# A nanobody against a barstar-like protein, edit by edit

The surface covered by this nanobody combined a largely hydrophobic helical face near the target's C-terminus with a border rich in glutamates. The target was a barstar (barnase inhibitor) domain-containing protein from unclassified Candidatus Arthromitus. All structures and binding outcomes here were computed, not measured.

Target sequence: MEFESIVLIHRKEGRFLEEGYRIKVETCFENIKSFYEENGLVFLVLNLEEEFTDEKFDEIFEKFCYDDFDKLDVKIYPKDNEYYPTFIVEMKNNCKDVLQEKINNILELFMEKVVKIYCNDI

Starting nanobody (VHH): QVQLVESGGGLVQAGDSLTLSCAASGRTSGLINMGWFRQHPGKEREFVASIFTVGGYTRYADSVKGRFTISRDDVKNMVYLQMNSLKPEDTAVYYCAAVYRVIYQFSSEKYKYWGQGTQVTVSS

Backbone model:
Amino acid sequence: MEFESIVLIHRKEGRFLEEGYRIKVETCFENIKSFYEENGLVFLVLNLEEEFTDEKFDEIFEKFCYDDFDKLDVKIYPKDNEYYPTFIVEMKNNCKDVLQEKINNILELFMEKVVKIYCNDI
Amino acid sequence: QVQLVESGGGLVQAGDSLTLSCAASGRTSGLINMGWFRQHPGKEREFVASIFTVGGYTRYADSVKGRFTISRDDVKNMVYLQMNSLKPEDTAVYYCAAVYRVIYQFSSEKYKYWGQGTQVTVSS
Repeated sequence: MEFESIVLIHRKEGRFLEEGYRIKVETCFENIKSFYEENGLVFLVLNLEEEFTDEKFDEIFEKFCYDDFDKLDVKIYPKDNEYYPTFIVEMKNNCKDVLQEKINNILELFMEKVVKIYCNDI
Repeated sequence: QVQLVESGGGLVQAGDSLTLSCAASGRTSGLINMGWFRQHPGKEREFVASIFTVGGYTRYADSVKGRFTISRDDVKNMVYLQMNSLKPEDTAVYYCAAVYRVIYQFSSEKYKYWGQGTQVTVSS
């Protein structure tokens, strides 16, 4: 099984319906919690599986630059009430090749934003 | 999966310099952080230095700050540890490590991929 692939899960009313595209993931594979489609929208759920103080947990969300994802034509927002800092990326469904390119651009930008926060560069 | 091979270890005198190299091969795209750890006899591995592939951000253990420098050659897929002003306390097996996820804490359990190690011995 390739370590760097994820499968788009088609869901209806929160339930598994079927497997869809298999796409390659070039970076941040271990940060992906789920990848699914529901009602024509694709969701990529990302988390930071690290132990943080409450102060750092809040700082991550406060310093994260959500608007930089607009250039990728996606919405990114925090998912509340998670043990680890968790983000939802929402986008329109598309063909496999477009989604694969978009997912990898999202992950690269996500990595850049998080590393800058971790290193206190903003 | 990535394969890591360390080189450059050896026997040196206190005050000398030494450069360790870590060659990465296999799946090298998507690596996020590479680091150096060391293991003193009878002890657990301890963090020495790390470098992020994005932005080139570096982190160092307090015991090596100002003496050691980590760097990366993206073209060659090499990570280097320049060790200056070596002390007998720096004697250890040095390991290269890597991970494909964004990490905040630089402890050994966060790194999934390891080299075989290279011995550095600093005589007084």

In the starting model, the binder's CDR1 placed R27 against target E4 and I32 against target C28 and M111. CDR2 laid F52, V54 and Y57 along the helix around target V115. CDR3 reached that helix through V102 and Y104, and formed salt bridges with target E30 and E50.

Edits always refer to the binder. Each design was built on the running best, initially the starting nanobody, and compared with it.

## Design 1: R27H and F52V

The R27H/F52V variant was predicted to associate far less readily than the running best. Binder R27 had formed a salt bridge with target E4, and binder F52 had covered target V115 and C119. The variant could not be placed reliably, so lost charge and lost hydrophobic bulk were only possible explanations.

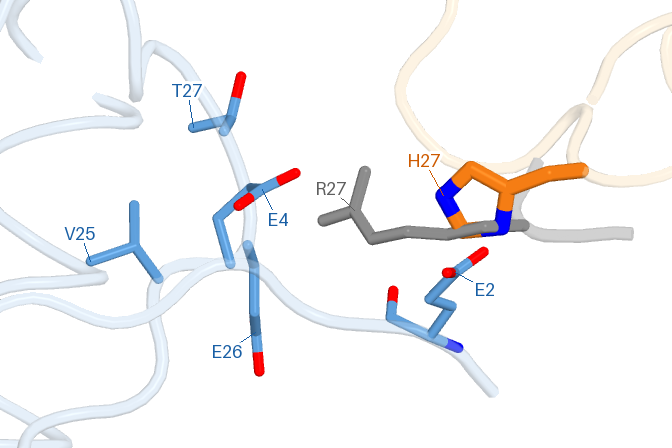
R27H near target E2, E4, E26 and T27, with the old side chain gray, the new one orange and target residues blue. Each close-up shows one of several predicted models, with close polar atoms joined by dashes; some don't hold up in repeat predictions, and the text doesn't count them.

## Design 2: K110S

K110S gave roughly equal predicted affinity and was not kept. The lysine's salt bridge to target E50 gave way to a glancing serine contact, suggesting that this charge pair contributed little overall.

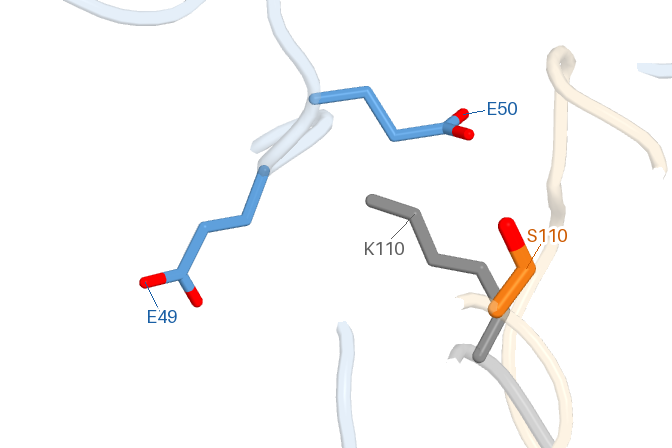
K110S beside target E49 and E50.

## Design 3: V102L

The model suggested that V102L left affinity far higher than before, and this became the running best. Valine in CDR3 had contacted target M111, V114 and Y118. Leucine gave up Y118 but added packing against target N31, L48 and F110, keeping the backbone hydrogen bond to N31. The longer side chain probably filled a hydrophobic pocket that valine had left partly empty.

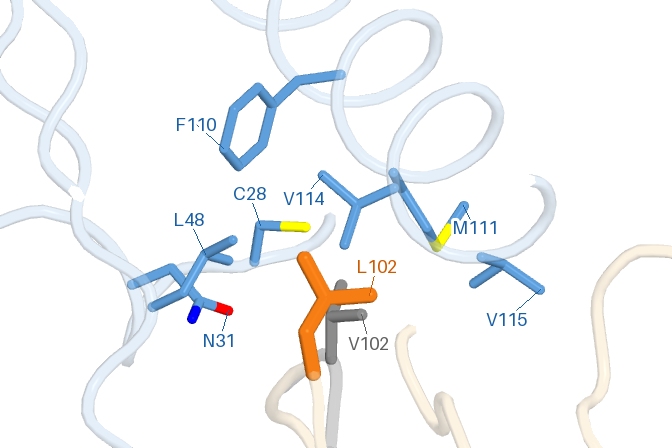
V102L among target N31, L48, F110, M111 and V114.

## Design 4: F52L and I103G

With F52L and I103G, predicted affinity fell sharply. The phenylalanine had rested on target V115 and C119, while the isoleucine only grazed target E50 and Y118. No dependable pose emerged. Removing the ring or loosening CDR3 with glycine could each have contributed.

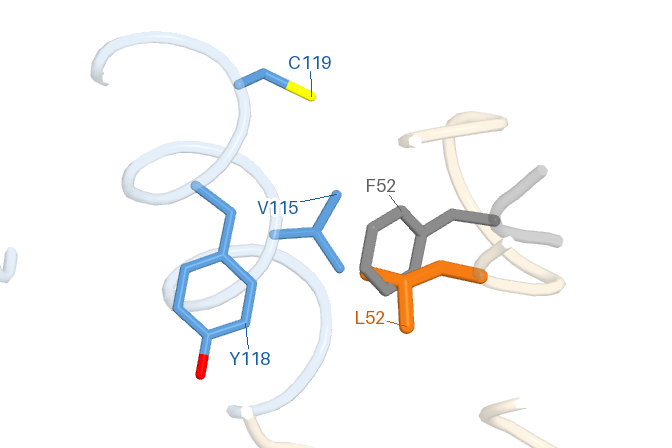
F52L beside target V115, Y118 and C119.

## Design 5: I32V

The I32V variant was expected to associate about as readily as the running best, which retained isoleucine. Both side chains lay against target C28 and M111, so this patch apparently tolerated a slightly smaller hydrophobic group.

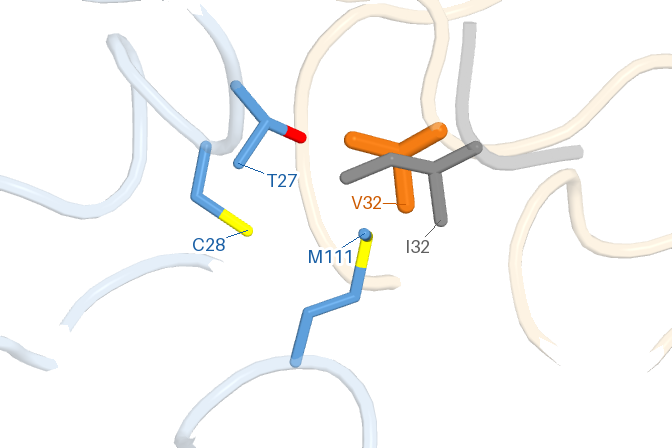
I32V beside target T27, C28 and M111.

## Design 6: F52Y and Y100S

F52Y with Y100S brought a predicted affinity gain, and both were carried forward. Tyrosine preserved the ring's contacts with target V115 and C119, while binder position 100 only brushed target E30 before and after. Elsewhere, binder R27 gained a salt bridge to target E2, and binder L102 reached target C28. The benefit may have been indirect and could not be assigned to either edit.

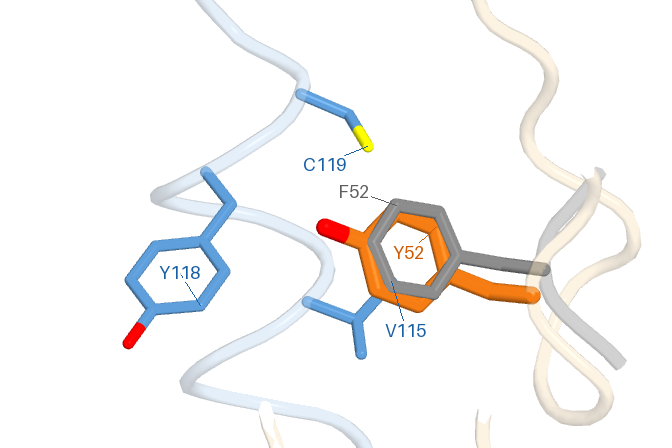
F52Y beside target V115, Y118 and C119.

## Design 7: L102Y

According to the model, L102Y left affinity far lower than before. Leucine had nestled among target C28, N31, L48, F110, M111 and V114, whereas the tyrosine variant had no reliable placement. A rigid ring with a polar tip was probably more than this pocket could accommodate.

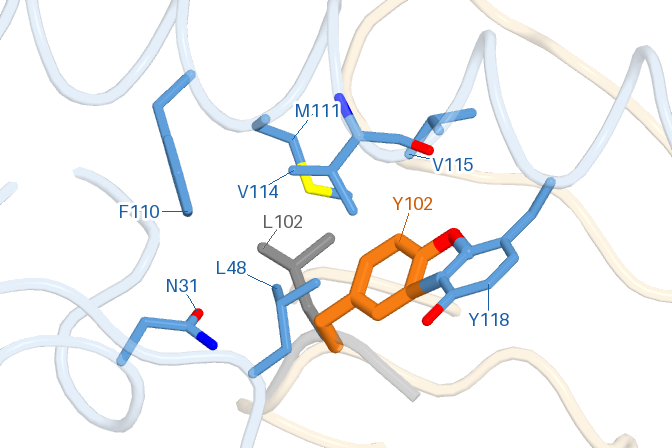
L102Y among target L48, F110, M111 and V114.

## Design 8: V54P and K110N

When the binder carried V54P and K110N, its predicted affinity rose, and both edits entered the running best. Proline kept valine's contacts with target M111, E112 and V115 and may have stiffened CDR2. Asparagine replaced the salt bridge to target E50 with a hydrogen bond.

Elsewhere, binder R59 gained a hydrogen bond to the backbone of target C119 and binder K112 paired with target E30, while binder R101 lost its salt bridge to target E50. Neither edit was tested alone.

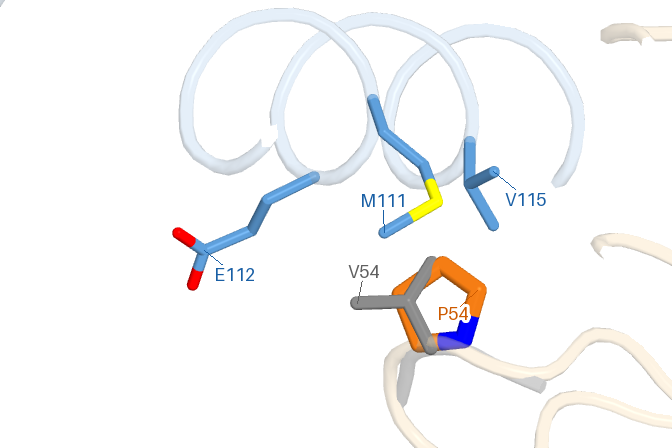
V54P beside target M111, E112 and V115.

## Design 9: L102W and Q105L

The L102W/Q105L variant was predicted to associate far less readily than the running best. The original leucine had occupied the pocket, and the glutamine had hydrogen-bonded to the backbone of target E51. No trustworthy pose remained. Crowding by tryptophan would agree with L102Y, but losing glutamine's polar side chain may also have mattered.

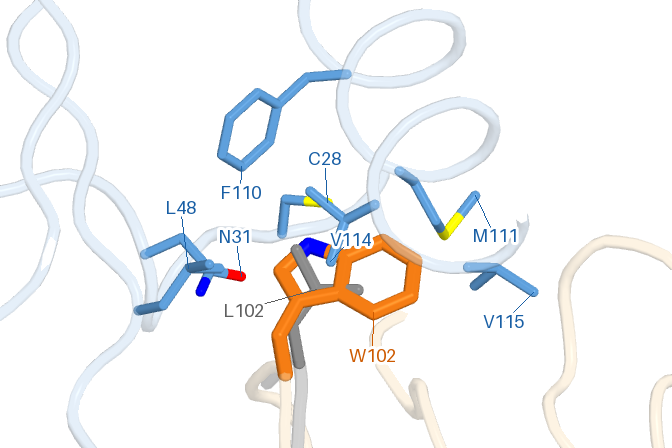
L102W among target C28, L48, F110, M111 and V114.

## Design 10: S29K and Y52D

S29K with Y52D produced a large loss in predicted affinity. The serine had been marginal to the interface, and lysine found no lasting partner. Aspartate only skimmed target V115, where tyrosine had covered both V115 and C119. The pose shifted, and binder Y57 lost its hydrogen bond to target D121. A short, charged group plausibly suited this nonpolar patch poorly, though its effect was not isolated.

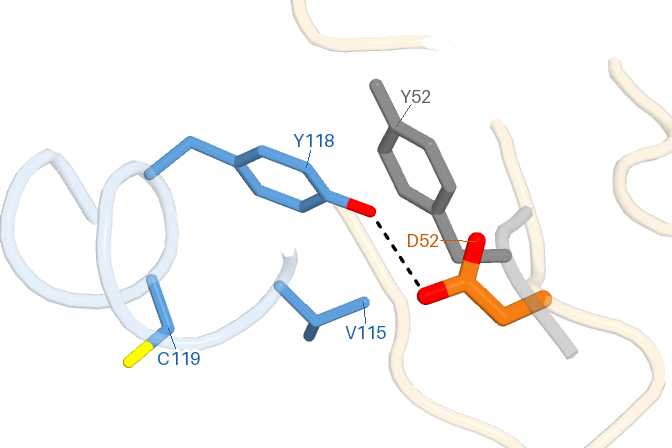
Y52D beside target V115, Y118 and C119.

## Design 11: G30A and Y57Q

The model put affinity far lower after G30A and Y57Q. Binder position 30 made little contact either way. The tyrosine had spanned target V115, K116, C119 and D121, hydrogen-bonding to the last, while glutamine retained only C119. Binder R59 also lost its hold on target C119. Reduced coverage of the helix end was a likely cause, although alanine might also have strained CDR1.

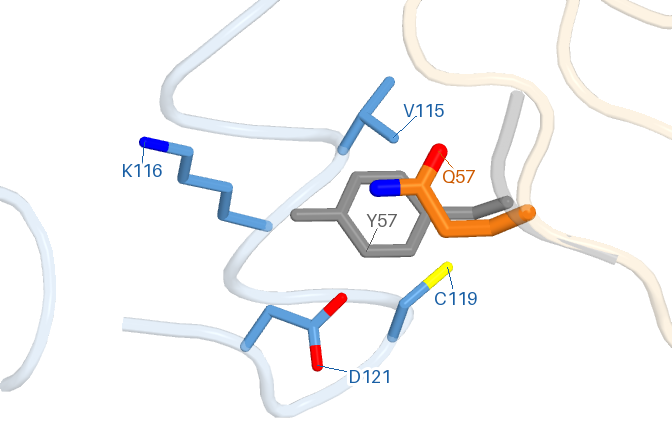
Y57Q beside target V115, K116, C119 and D121.

## Design 12: R59L and R101K

With R59L and R101K in place, computed affinity fell. Leucine could not reproduce arginine's hydrogen bond to the backbone of target C119. Lysine at binder position 101 still lay against target E30 but lacked the bond to the backbone of target E49. Either missing bond could have contributed.

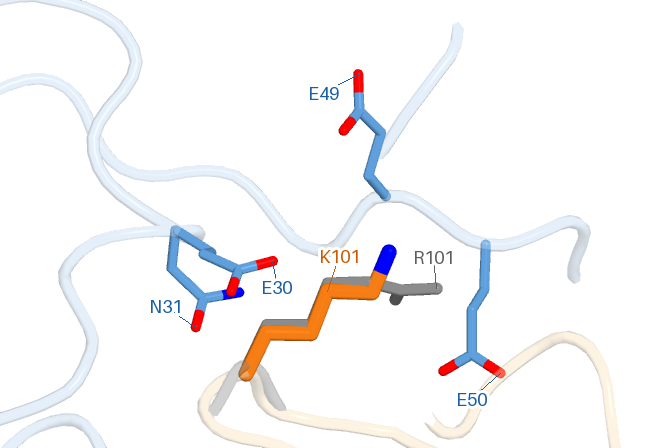
R101K near target E30, N31, E49 and E50.

## Design 13: G30A and Y104I

The G30A/Y104I variant was modelled as associating less readily than the running best. Alanine made no consistent contact. Isoleucine kept tyrosine's packing against target F52 and Y118 but exchanged target K56 for I60 and V114. Meanwhile, binder I32, Y52 and P54 lost contacts along the C-terminal helix, suggesting that new local packing came at a cost elsewhere.

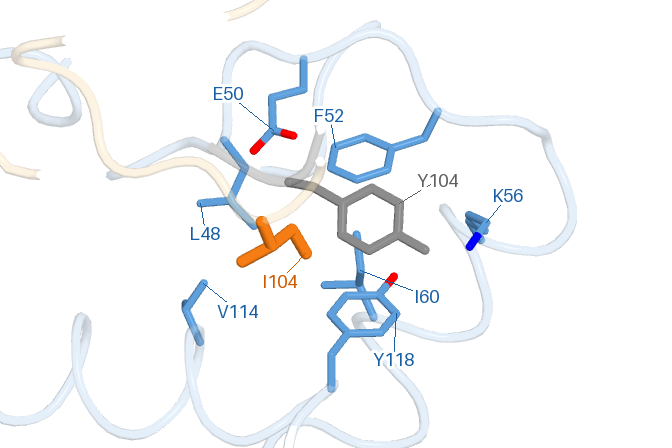
Y104I among target F52, K56, I60, V114 and Y118.

## Design 14: Y104D

Y104D gave a predicted affinity loss. Aspartate formed a salt bridge with target K56 but gave up tyrosine's packing against target F52, and binder R59 lost its hydrogen bond to target C119. The new charge pair apparently could not compensate for the missing ring.

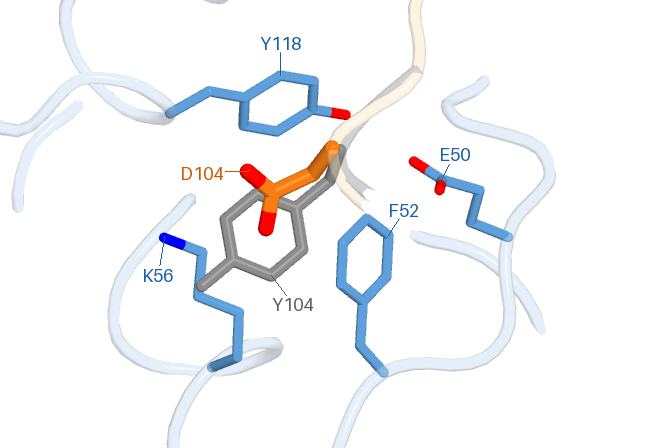
Y104D among target E50, F52, K56 and Y118.

## Design 15: R59Y

The model suggested that R59Y left affinity lower than before. Arginine had both leaned on target C119 and bonded to its backbone, whereas tyrosine made no stable contact. As with R59L, this pointed to a preference for a long, flexible hydrogen-bond donor at the helix end.

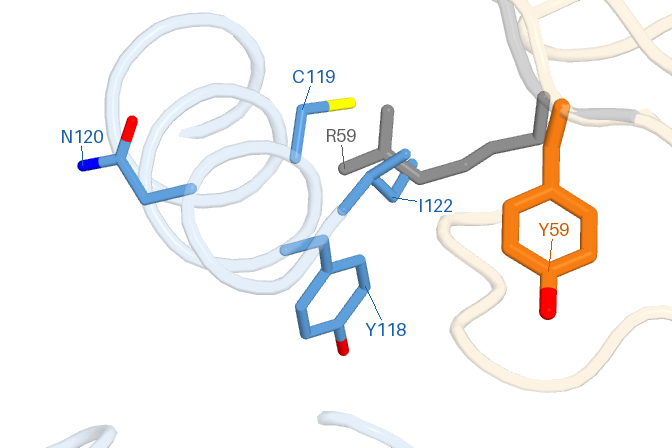
R59Y near target Y118, C119, N120 and I122.

## Design 16: Y104H

When the binder carried Y104H, its expected affinity fell. Histidine stayed against target F52 and Y118 and added a hydrogen bond to target E50, but lost tyrosine's contact with target K56. The smaller, more polar ring probably filled the site less well.

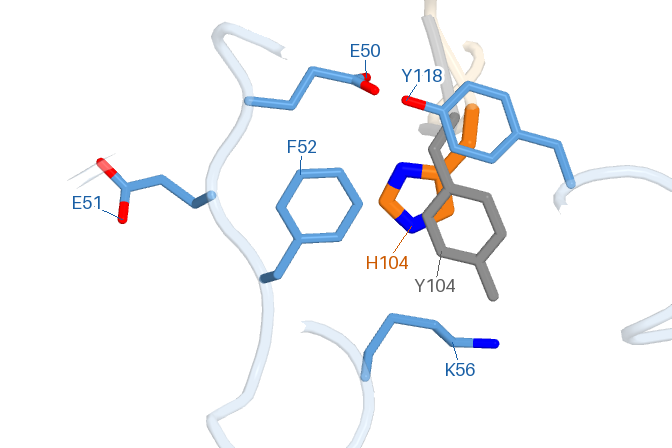
Y104H among target E50, F52, K56 and Y118.

## Design 17: Y104L and N110R

The Y104L/N110R variant was predicted to associate far less readily than the running best. Leucine, like isoleucine, traded target K56 for I60 and V114, and arginine restored a salt bridge to target E50. However, binder P54, Y57 and R59 lost interactions with target V115, D121 and C119, respectively. The CDR3 edits seemed to have disturbed the seating of CDR2.

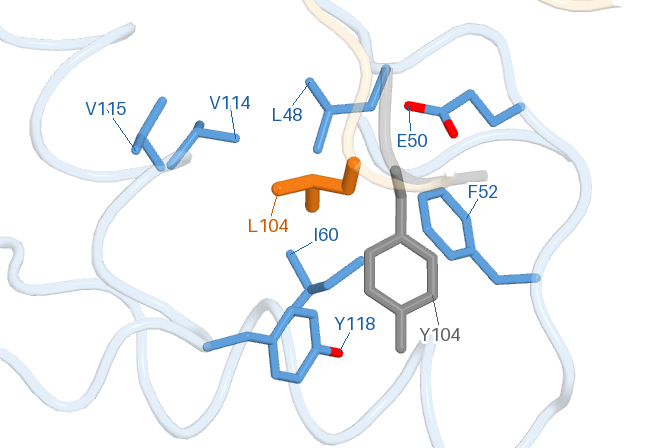
Y104L among target E50, F52, I60, V114 and Y118.

## Design 18: I32T and Y104L

I32T with Y104L led to a loss of predicted affinity. Threonine gave up isoleucine's packing against target C28 and M111 and scarcely met target T27. Leucine again reached target I60 and V114 while CDR2 contacts were lost. This recurrence suggested that aliphatic residues at binder position 104 unsettled the wider interface, though threonine may have added its own cost.

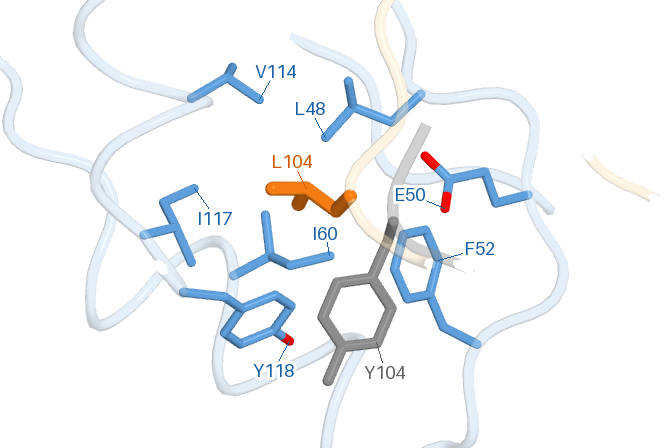
Y104L among target F52, I60, V114, I117 and Y118.

## The final design: F52Y, V54P, Y100S, V102L and K110N

Design 8 was the best overall. Its predicted binding ranked far above that of the starting nanobody, and its interface was modelled with confidence.

Final sequence: QVQLVESGGGLVQAGDSLTLSCAASGRTSGLINMGWFRQHPGKEREFVASIYTPGGYTRYADSVKGRFTISRDDVKNMVYLQMNSLKPEDTAVYYCAAVSRLIYQFSSENYKYWGQGTQVTVSS

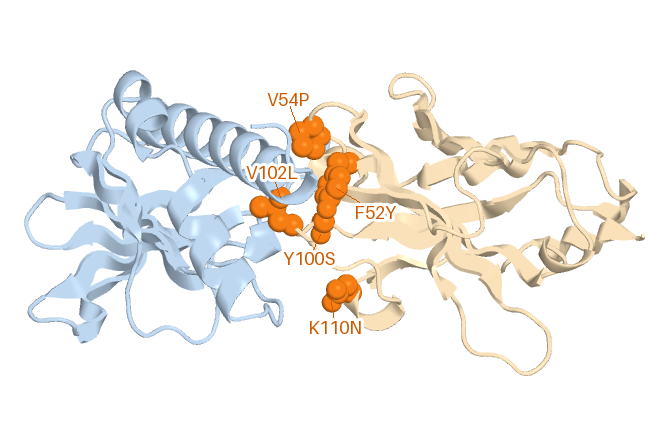
The whole final complex, with the target pale blue, the binder pale orange and side chains that differ from the start as orange spheres.

## What this target wants from a binder

The predictions most clearly favored leucine at binder position 102, in the pocket lined by target L48, F110, M111 and V114. Valine appeared too small and aromatic rings too large. At binder position 104 they favored tyrosine, lying against target F52, K56 and Y118, over every replacement tried.

Along the target's C-terminal helix, the favored binders carried an aromatic ring at 52, proline at 54, tyrosine at 57 and arginine at 59, with isoleucine or valine at 32. The evidence for 52, 54 and 57 came from paired edits and was less direct. On the acidic border, the favored binder kept R27, R101, Q105 and K112, while its position 110 needed no positive charge.

The predictions argued against overfilling the pocket, stripping rings from the helical face, or giving up broad packing for an extra salt bridge or hydrogen bond.